Our starting design was a 114-residue nanobody modelled against a DUF1033 family protein from an unclassified Enterococcus. Every structure and outcome here came from computation, and no affinity was measured.

The target sequence: MMYQVIEMYGDNEPWWFFEGWKDDIIDSHQFNNLADALLFYNRKLLELKSTHEIHKEHVGYLNAFWDHDDDRWCEECEDFLQQYFGLLLLKDGQVINLISNDNAPGLIANSKKYRCCKINYENNAQ

The starting nanobody: QVQLVESGGGLVQVGGSLRLSCVVSGSISEYSKSGWYRQAPGKRREMVADISGSGRTEYAGSVKGRFTISRDNAKKTSYLQMNNVKPEDTGVYYCRLVQSQIYWGQGTQVTVSS

Modelled complex:
């Protein structure tokens, strides 16, 4: 059994798992058992809740944290994208299986890189 | 108690080159994202370049092909090589580090003169 507590930062909340989502990992810790992973996860959860304005949780130990003034310009979107910190707990590289309505958990959910834009894949010079 | 210190700013002629450095004091994660931002008077701070712990880079369209970001994790330093500078590159340049939280340097002025 391999448990990972992963922190992320980028354009997307952690529950989308768009292609290339691992490029947004900013910290990762591995544990041999759930109890140790949960201790670390809960400590990080409290830390992130205390340092960010907004927190949203999805089933399966998936969390997003953000601040209104933390955005970036997206040239493809011609708009500013909200930036998100993420905290996740994975078992053997997968979301711990809890009931989910419309968001199927997994390594890759779809081919989009951005939540809010359809990008022109032929426009790679940007 | 992570601190970022930029250096290398100053006056540069249009078409010239300048190299900015950012030294991190304190602990740095191998997964951290390092980046450079800039702010011109009266404008919002904007991303110039970003580099992940794995070495993947991203650039603003206005600097792509002219600027290069790199990092040396052993020296806890990131670099922004600015080539073929233009007047619109004038501003205060800030390094940024993202790991458990976002850290900013104090900024270094870059002024492009004709």
């Amino acid at each position: 059994m391999m448990y990972q507590v992963i922190e992320m930062y980028g354009d997307n909340e952690p529950w989308w798992f768009f292609e290339g989502w691992k490029d947004d990992i900013i910290d990762s810790h591995q544990f041999n058992n759930l109890a140790d992973a949960l201790l670390f996860y809960n400590r990080k959860l409290l830390e992130l809740k205390s340092t960010h304005e907004i927190h949203k949780e999805h089933v399966g130990y998936l969390n997003a944290f953000w601040d209104h003034d933390d955005d970036r310009w997206c040239e493809e979107c011609e708009d500013f994208l909200q930036q998100y910190f993420g905290l996740l707990l994975l078992k053997d590289g997968q979301v711990i299986n809890l009931i989910s309505n419309d968001n199927a958990p997994g390594l890759i959910a779809n081919s989009k890189k951005y939540r809010c834009c359809k990008i022109n894949y032929e426009n790679n010079a940007q | 108690q992570v601190q970022l210190v930029e250096s290398g700013g100053g006056l540069v002629q249009v078409g010239g080159s300048l190299r900015l450095s950012c030294v991190v004091s304190g602990s740095i994660s191998e997964y951290s994202k390092s980046g450079w931002y800039r702010q011109a008077p009266g404008k919002r701070r904007e991303m110039v370049a970003d580099i992940s712990g794995s070495g993947r880079t991203e650039y603003a369209g206005s600097v792509k092909g002219r600027f290069t970001i790199s990092r040396d994790n052993a020296k806890k330093t990131s670099y922004l090589q600015m080539n073929n500078v233009k007047p619109e590159d004038t501003g205060v340049y800030y390094c940024r580090l993202v790991q458990s939280q976002i850290y900013w340097g104090q900024g270094t002025q870059v002024t492009v003169s004709s």

Residues are numbered sequentially along each chain, without an antibody numbering scheme. In the nanobody's CDR1, Y31 lay along target residues I25 to S28, while K33 leaned on target I26 and formed a salt bridge with D24. In CDR2, R56 paired with target D23. In CDR3, R96 hydrogen-bonded to target Y9, and V98 and I102 rested against the target's Y9 and F85. The framework also took part: binder R44 met target D71 and F80, and the backbone of G61 hydrogen-bonded to target E75.

Each step mutated the incumbent, the best design up to that point, and was judged against it.

## Step 1: S32A/E58D

We begin with S32A/E58D. In CDR1, S32 only grazed target I26, and in CDR2, E58 had no lasting partner. The pair was predicted to be beneficial and became the incumbent.

A32 still grazed I26, but the shorter D58 formed a salt bridge with target R72. Binder S54 and S100 gained hydrogen bonds to target D23 and K44 respectively, while K33 gave up its hold on D24 and I26. The new polar contacts may have helped, though neither mutation could be credited alone.

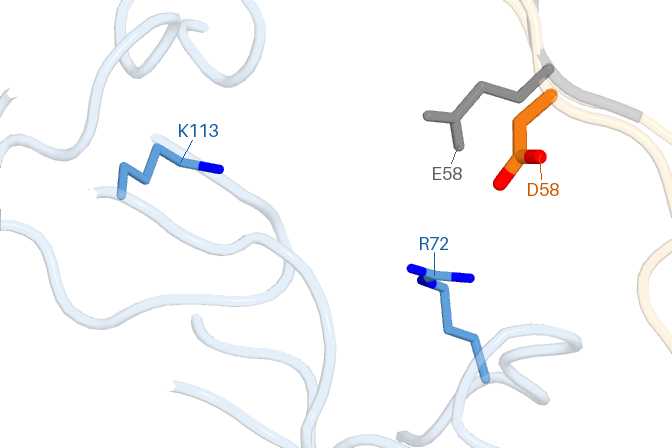
E58D near target R72 and K113, with the old side chain gray, the new one orange and target residues blue. Dashes in these pictures mark polar contacts in a single prediction; some don't hold up in repeat predictions, and the text doesn't count them.

## Step 2: K33V

K33V replaced a CDR1 lysine that now only brushed target Y9 and I26. It was expected to reduce affinity sharply.

The complex could not be modelled with confidence, so there were no reliable contacts to read. Perhaps a short, branched valine could not supply lysine's reach or charge.

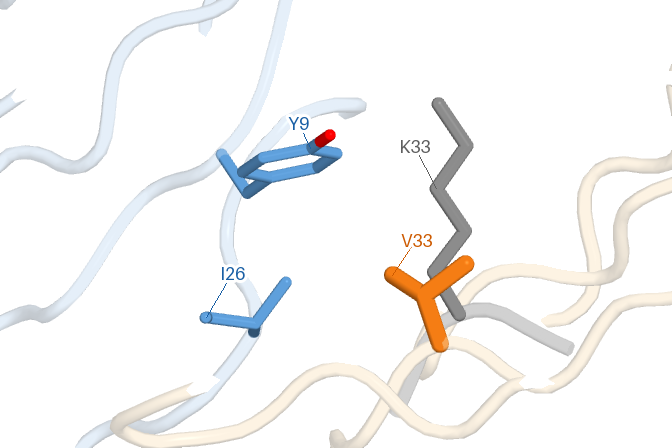
K33V with target Y9 and I26.

## Step 3: K33F

K33F put an aromatic ring in place of that same lysine beside target Y9 and I26. Binding was again predicted to weaken greatly.

F33 did settle against Y9, and binder R96 gained a salt bridge with target D70, but binder Y31 came away from target I25, D27 and S28. With both hydrophobic replacements faring badly, lysine's flexibility or charge probably mattered more than its light contacts suggested.

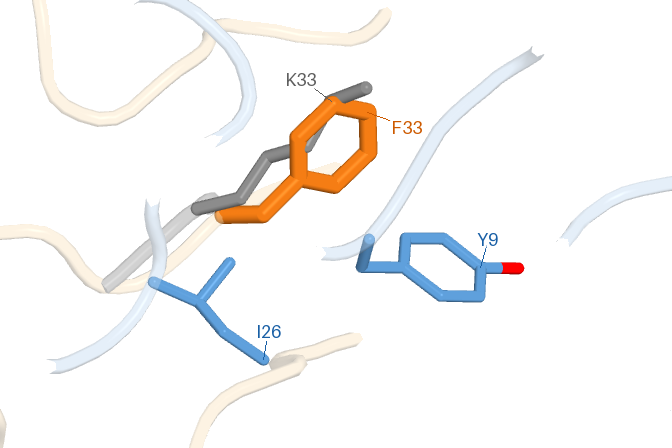
K33F beside target Y9 and I26.

## Step 4: R56W/S100D

Next came R56W/S100D. R56 lay against target D23 and close to the like-charged R115, while S100, in CDR3, hydrogen-bonded to target K44. The combination was predicted to be strongly deleterious.

W56 stayed against D23 without a charge to complement it, and D100 found no stable partner, despite the target lysine. Binder K33 regained its salt bridge with target D24, evidently too little compensation. Either mutation could have done the damage.

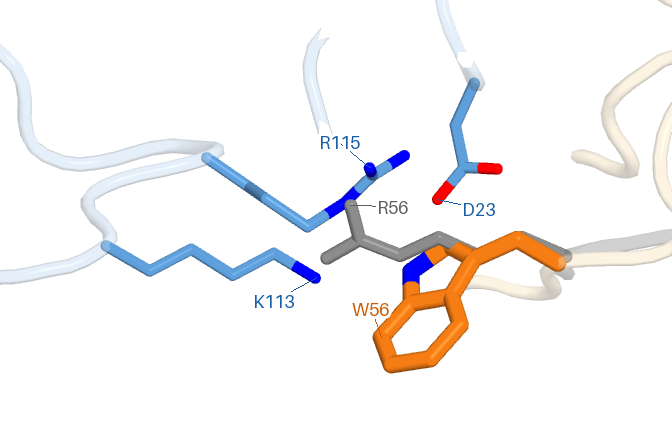
R56W with target D23, K113 and R115.

## Step 5: V98I

V98I enlarged a CDR3 valine nestled among target Y9, I26 and F85. This modest addition was expected to reduce affinity.

I98 touched the same residues, but the hydrogen bond from binder R96 to Y9 disappeared. The likely reading is that valine already filled the space, and the extra carbon disturbed its neighbor.

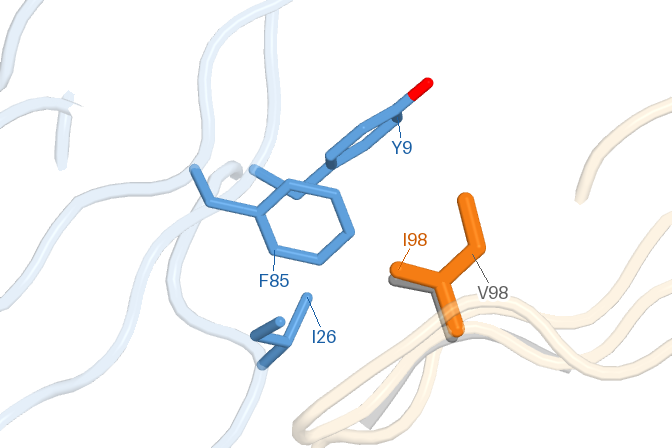
V98I among target Y9, I26 and F85.

## Step 6: Y31F/A32S

Y31F/A32S removed a hydroxyl from the ring lying along target I25 to S28 and added one to the alanine grazing I26. Together they were predicted to weaken binding.

Both new residues kept their predecessors' contacts, yet binder S54 lost its hydrogen bond to target D23. The local contacts did not explain the decline.

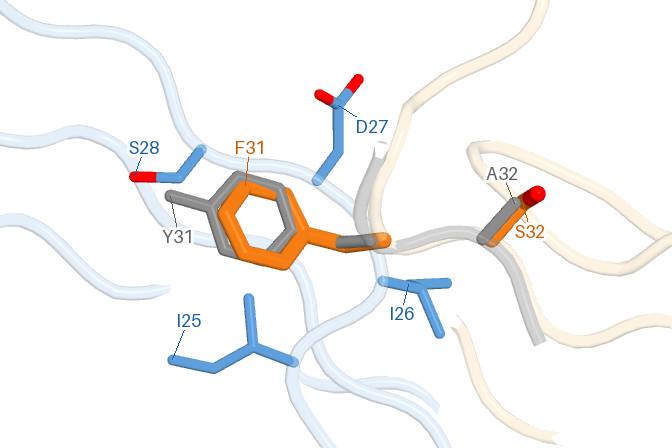
Y31F/A32S along target I25, I26, D27 and S28.

## Step 7: S29T/Y31G

S29T/Y31G also changed CDR1. S29 hydrogen-bonded to target D27 and to the backbone of I26, and Y31 covered I25 to S28. The result was predicted to be neutral, so the incumbent stayed.

T29 kept the bond to the I26 backbone and rested against D27, while G31 only skimmed I25 and I26. Binder R96 gained the salt bridge to target D70, and S100 lost its bond to target K44. The ring therefore looked dispensable, unless other changes had offset its loss.

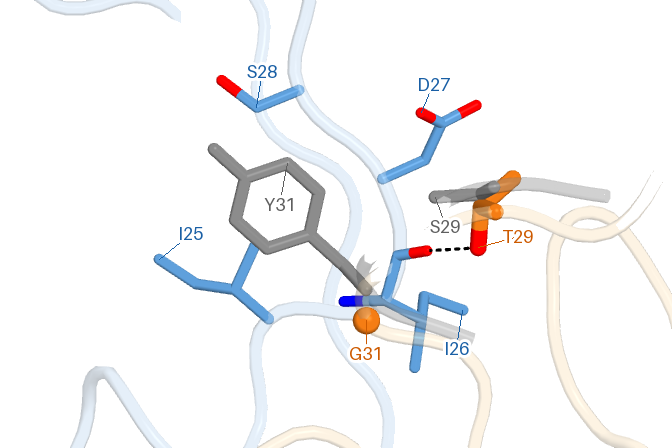
S29T/Y31G beside target I25, I26, D27 and S28.

## Step 8: Y31F/Q101R

Y31F/Q101R combined a change to the ring along target I25 to S28 with one at a CDR3 glutamine that had no consistent contact. The pair was expected to enhance affinity, and both mutations were carried forward.

F31 kept tyrosine's contacts, and R101 lightly reached target T51 and F85. Binder R96 formed the salt bridge with target D70, and the backbone of S100 hydrogen-bonded to target H52. CDR3 may have become better seated, although Q101R was never tested alone.

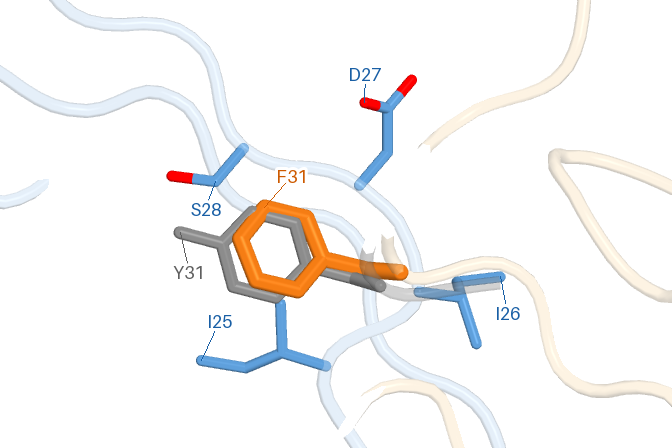
Y31F against target I25, I26, D27 and S28.

## Step 9: F31W/R101M

F31W/R101M enlarged the ring on target I25 to S28 and removed the charge that skimmed T51 and F85. Predicted binding was essentially unchanged, and neither mutation was kept.

W31 covered I25, I26 and D27 but not S28, and M101 made the same light contacts as arginine. Unless the effects cancelled, neither ring size nor this charge was critical.

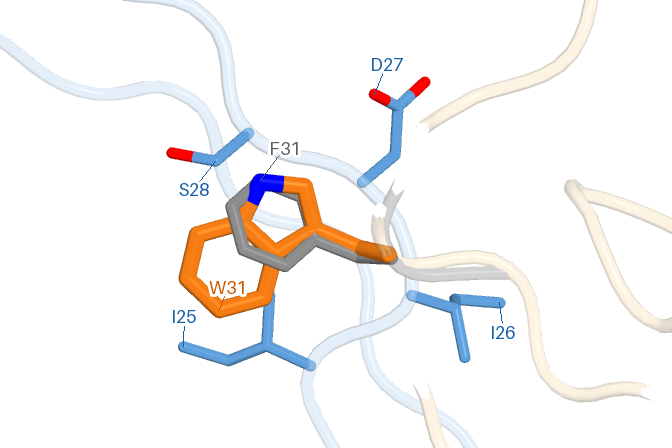
F31W along target I25, I26, D27 and S28.

## Step 10: D58S

D58S removed the CDR2 aspartate that had once paired with target R72 but had no persistent contact in this incumbent. The mutation was predicted to be neutral, and D58 remained.

S58 found no partner either. The salt bridge from step 1 was apparently not something this design depended on.

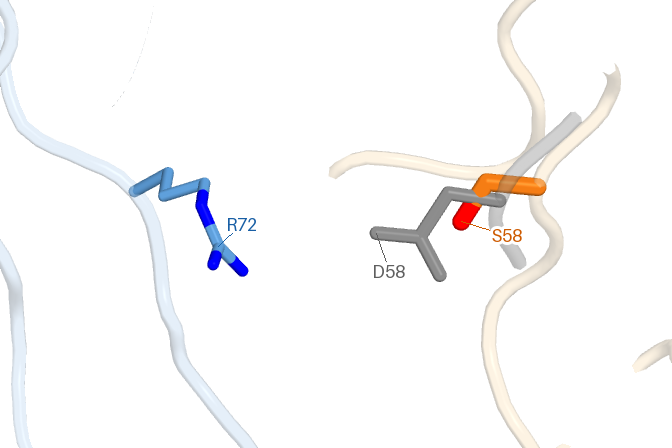
D58S near target R72.

## Step 11: V98T/R101S

V98T/R101S altered the valine resting on target Y9 and F85 and the arginine brushing T51 and F85. A large loss of affinity was expected.

T98 held valine's place, S101 fell out of contact, and the backbone bond from binder S100 to target H52 vanished. Threonine resembles valine in shape but would press a hydroxyl against aromatic rings, a plausible cost. Shortening residue 101 may also have unsettled the loop.

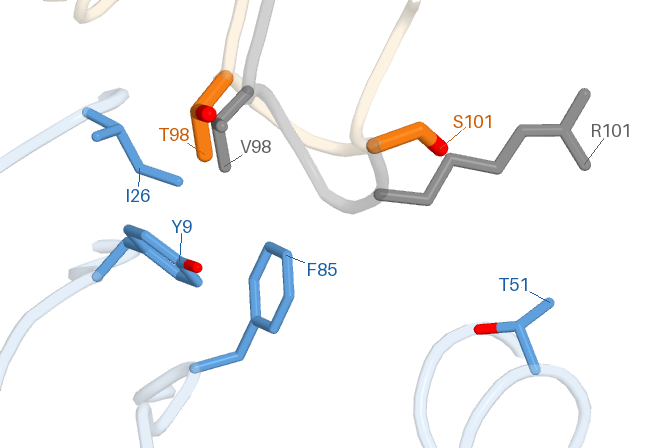
V98T/R101S with target Y9, I26, T51 and F85.

## Step 12: S29W/R56W

S29W/R56W introduced tryptophans where S29 hydrogen-bonded to target D27 and the I26 backbone, and where R56 glanced off D23. This was predicted to be highly deleterious.

W29 made no lasting contact, and W56 only brushed D23. Binder F31 also lost target S28, and S54 lost its bond to D23. The small serine's hydrogen bonds were probably missed, but R56W had now appeared in two badly faring pairs and could share the blame.

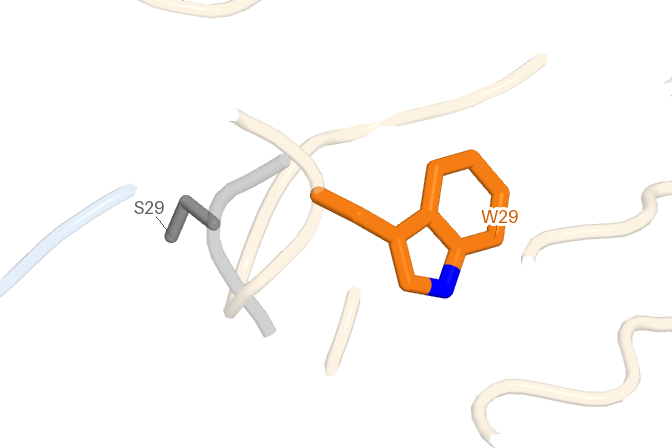
S29W, with the old binder laid onto the new pose and no target residue close enough to draw.

## Step 13: S34K

S34K lengthened a CDR1 residue that had no regular contact with the target. It was predicted to strengthen binding greatly and gave us a new incumbent.

K34 made no such contact either, but its neighbors changed. Binder A32 formed a backbone-to-backbone hydrogen bond with target I26, K33 settled against target Y9, and F31 released target D27 and S28. The effect seems to have been indirect, perhaps favoring a CDR1 shape that fitted the target's backbone.

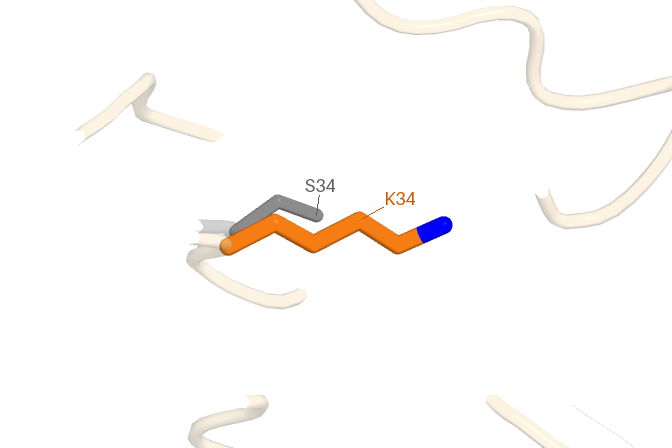
S34K, with no target residue close enough to draw.

## Step 14: R96D

R96D reversed the charge of the CDR3 arginine that hydrogen-bonded to target Y9 and paired with D70. The reversal was expected to reduce affinity.

D96 engaged neither residue, and binder K33 slipped off Y9. A short acid could hardly replace arginine's reach, and it offered the wrong charge to D70.

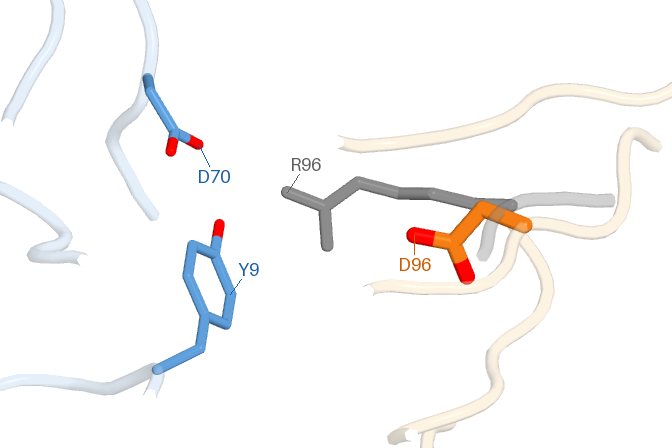
R96D with target Y9 and D70.

## Step 15: F31Y/A32S

F31Y/A32S restored the starting residues where F31 rested on target I26 and A32 bonded to its backbone. The reversion was predicted to be neutral and was not adopted.

Y31 still lay on I26, while S32 only grazed it, without the backbone bond. That bond alone was therefore unlikely to explain the gain from S34K.

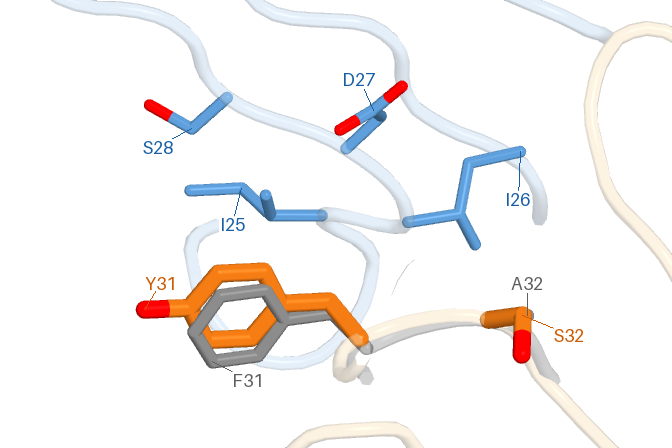
F31Y/A32S beside target I25, I26, D27 and S28.

## Step 16: S54E/S100R

S54E/S100R replaced two serines. S54 hydrogen-bonded to target D23, and S100 to target E7 and K44 and, through its backbone, H52. Binding was predicted to weaken severely.

E54 lost D23 and merely brushed target K22. R100 kept the H52 bond and formed a salt bridge with target E47, but crowded the like-charged K44. Binder R96 moved against target Y9 as K33 left it. Both sites probably suited a small, uncharged hydroxyl, though their contributions could not be separated.

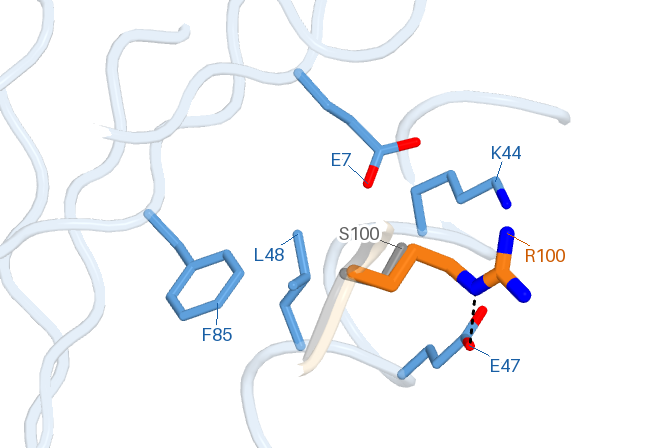
S100R among target E7, K44, E47, L48 and F85.

## Step 17: R56S

R56S shortened the CDR2 arginine that made only glancing contact with target D23. It was predicted to be deleterious.

S56 actually gained a hydrogen bond to D23, so the contacts did not account for the loss. Positive charge near that acid may have helped even without a firm salt bridge, consistent with both R56W results.

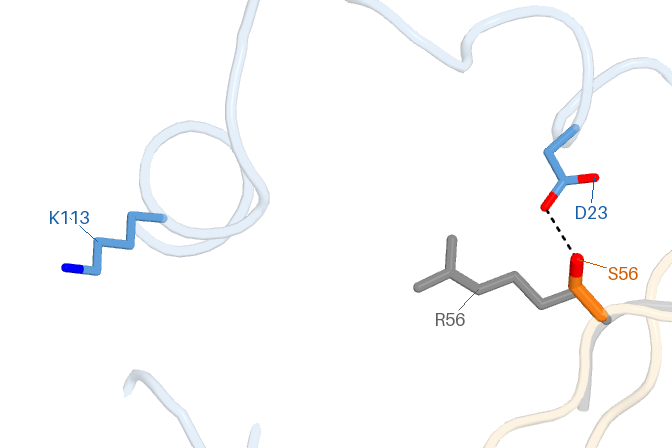
R56S near target D23 and K113.

## Step 18: S29Y/R96L

S29Y/R96L replaced the serine bonded to target D27 and the I26 backbone, along with the arginine holding target Y9 and D70. The pair was expected to reduce affinity.

Y29 lay against target E7, I26 and D27 and hydrogen-bonded to E7 and K44, while binder S100 lost those bonds and turned to target E47. Binder F31 gained a backbone bond to I26, but S54 lost target D23, and L96 had no partner. Tyrosine may simply have displaced S100, while losing arginine probably hurt, as in step 14.

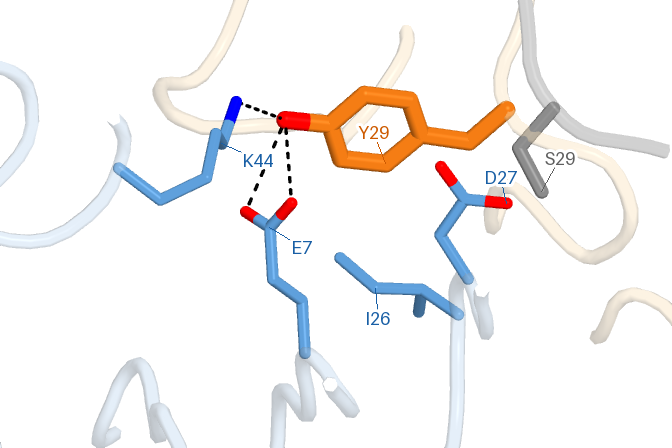
S29Y with target E7, I26, D27 and K44.

## What this target wants

The best design overall came from step 13 and carried Y31F/S32A/S34K/E58D/Q101R. It was predicted to bind far more strongly than the start, with a confidently modelled interface.

Its sequence: QVQLVESGGGLVQVGGSLRLSCVVSGSISEFAKKGWYRQAPGKRREMVADISGSGRTDYAGSVKGRFTISRDNAKKTSYLQMNNVKPEDTGVYYCRLVQSRIYWGQGTQVTVSS

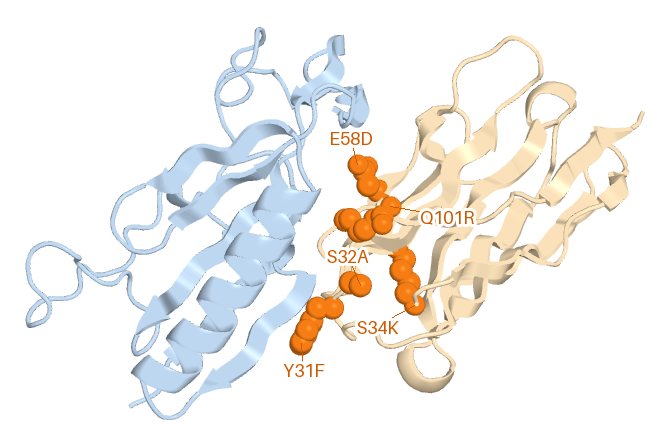
The whole final complex, with the target pale blue, the binder pale orange and side chains that differ from the start as orange spheres.

The predictions favored a CDR1 fitted closely to target I26 and D27, with a small hydrogen-bonding residue at binder position 29, lysine at 33 against target Y9, and lysine at 34 acting apparently indirectly. In CDR3 they favored arginine at 96 for target Y9 and D70, valine at 98 for Y9 and F85, and serine at 100 for E7, K44 and H52. Near target D23, they favored binder S54 and R56, while the backbone of binder G61 held target E75.

Binder positions 31 and 58 looked tolerant, and 101 accommodated a long side chain, either arginine or methionine. The predictions argued against hydrophobic replacements for K33, extra bulk at 98, and removal of R56 or R96. On the less certain evidence of paired mutations, they also disfavored large rings at 29, a polar residue at 98, and charges at 54 or 100.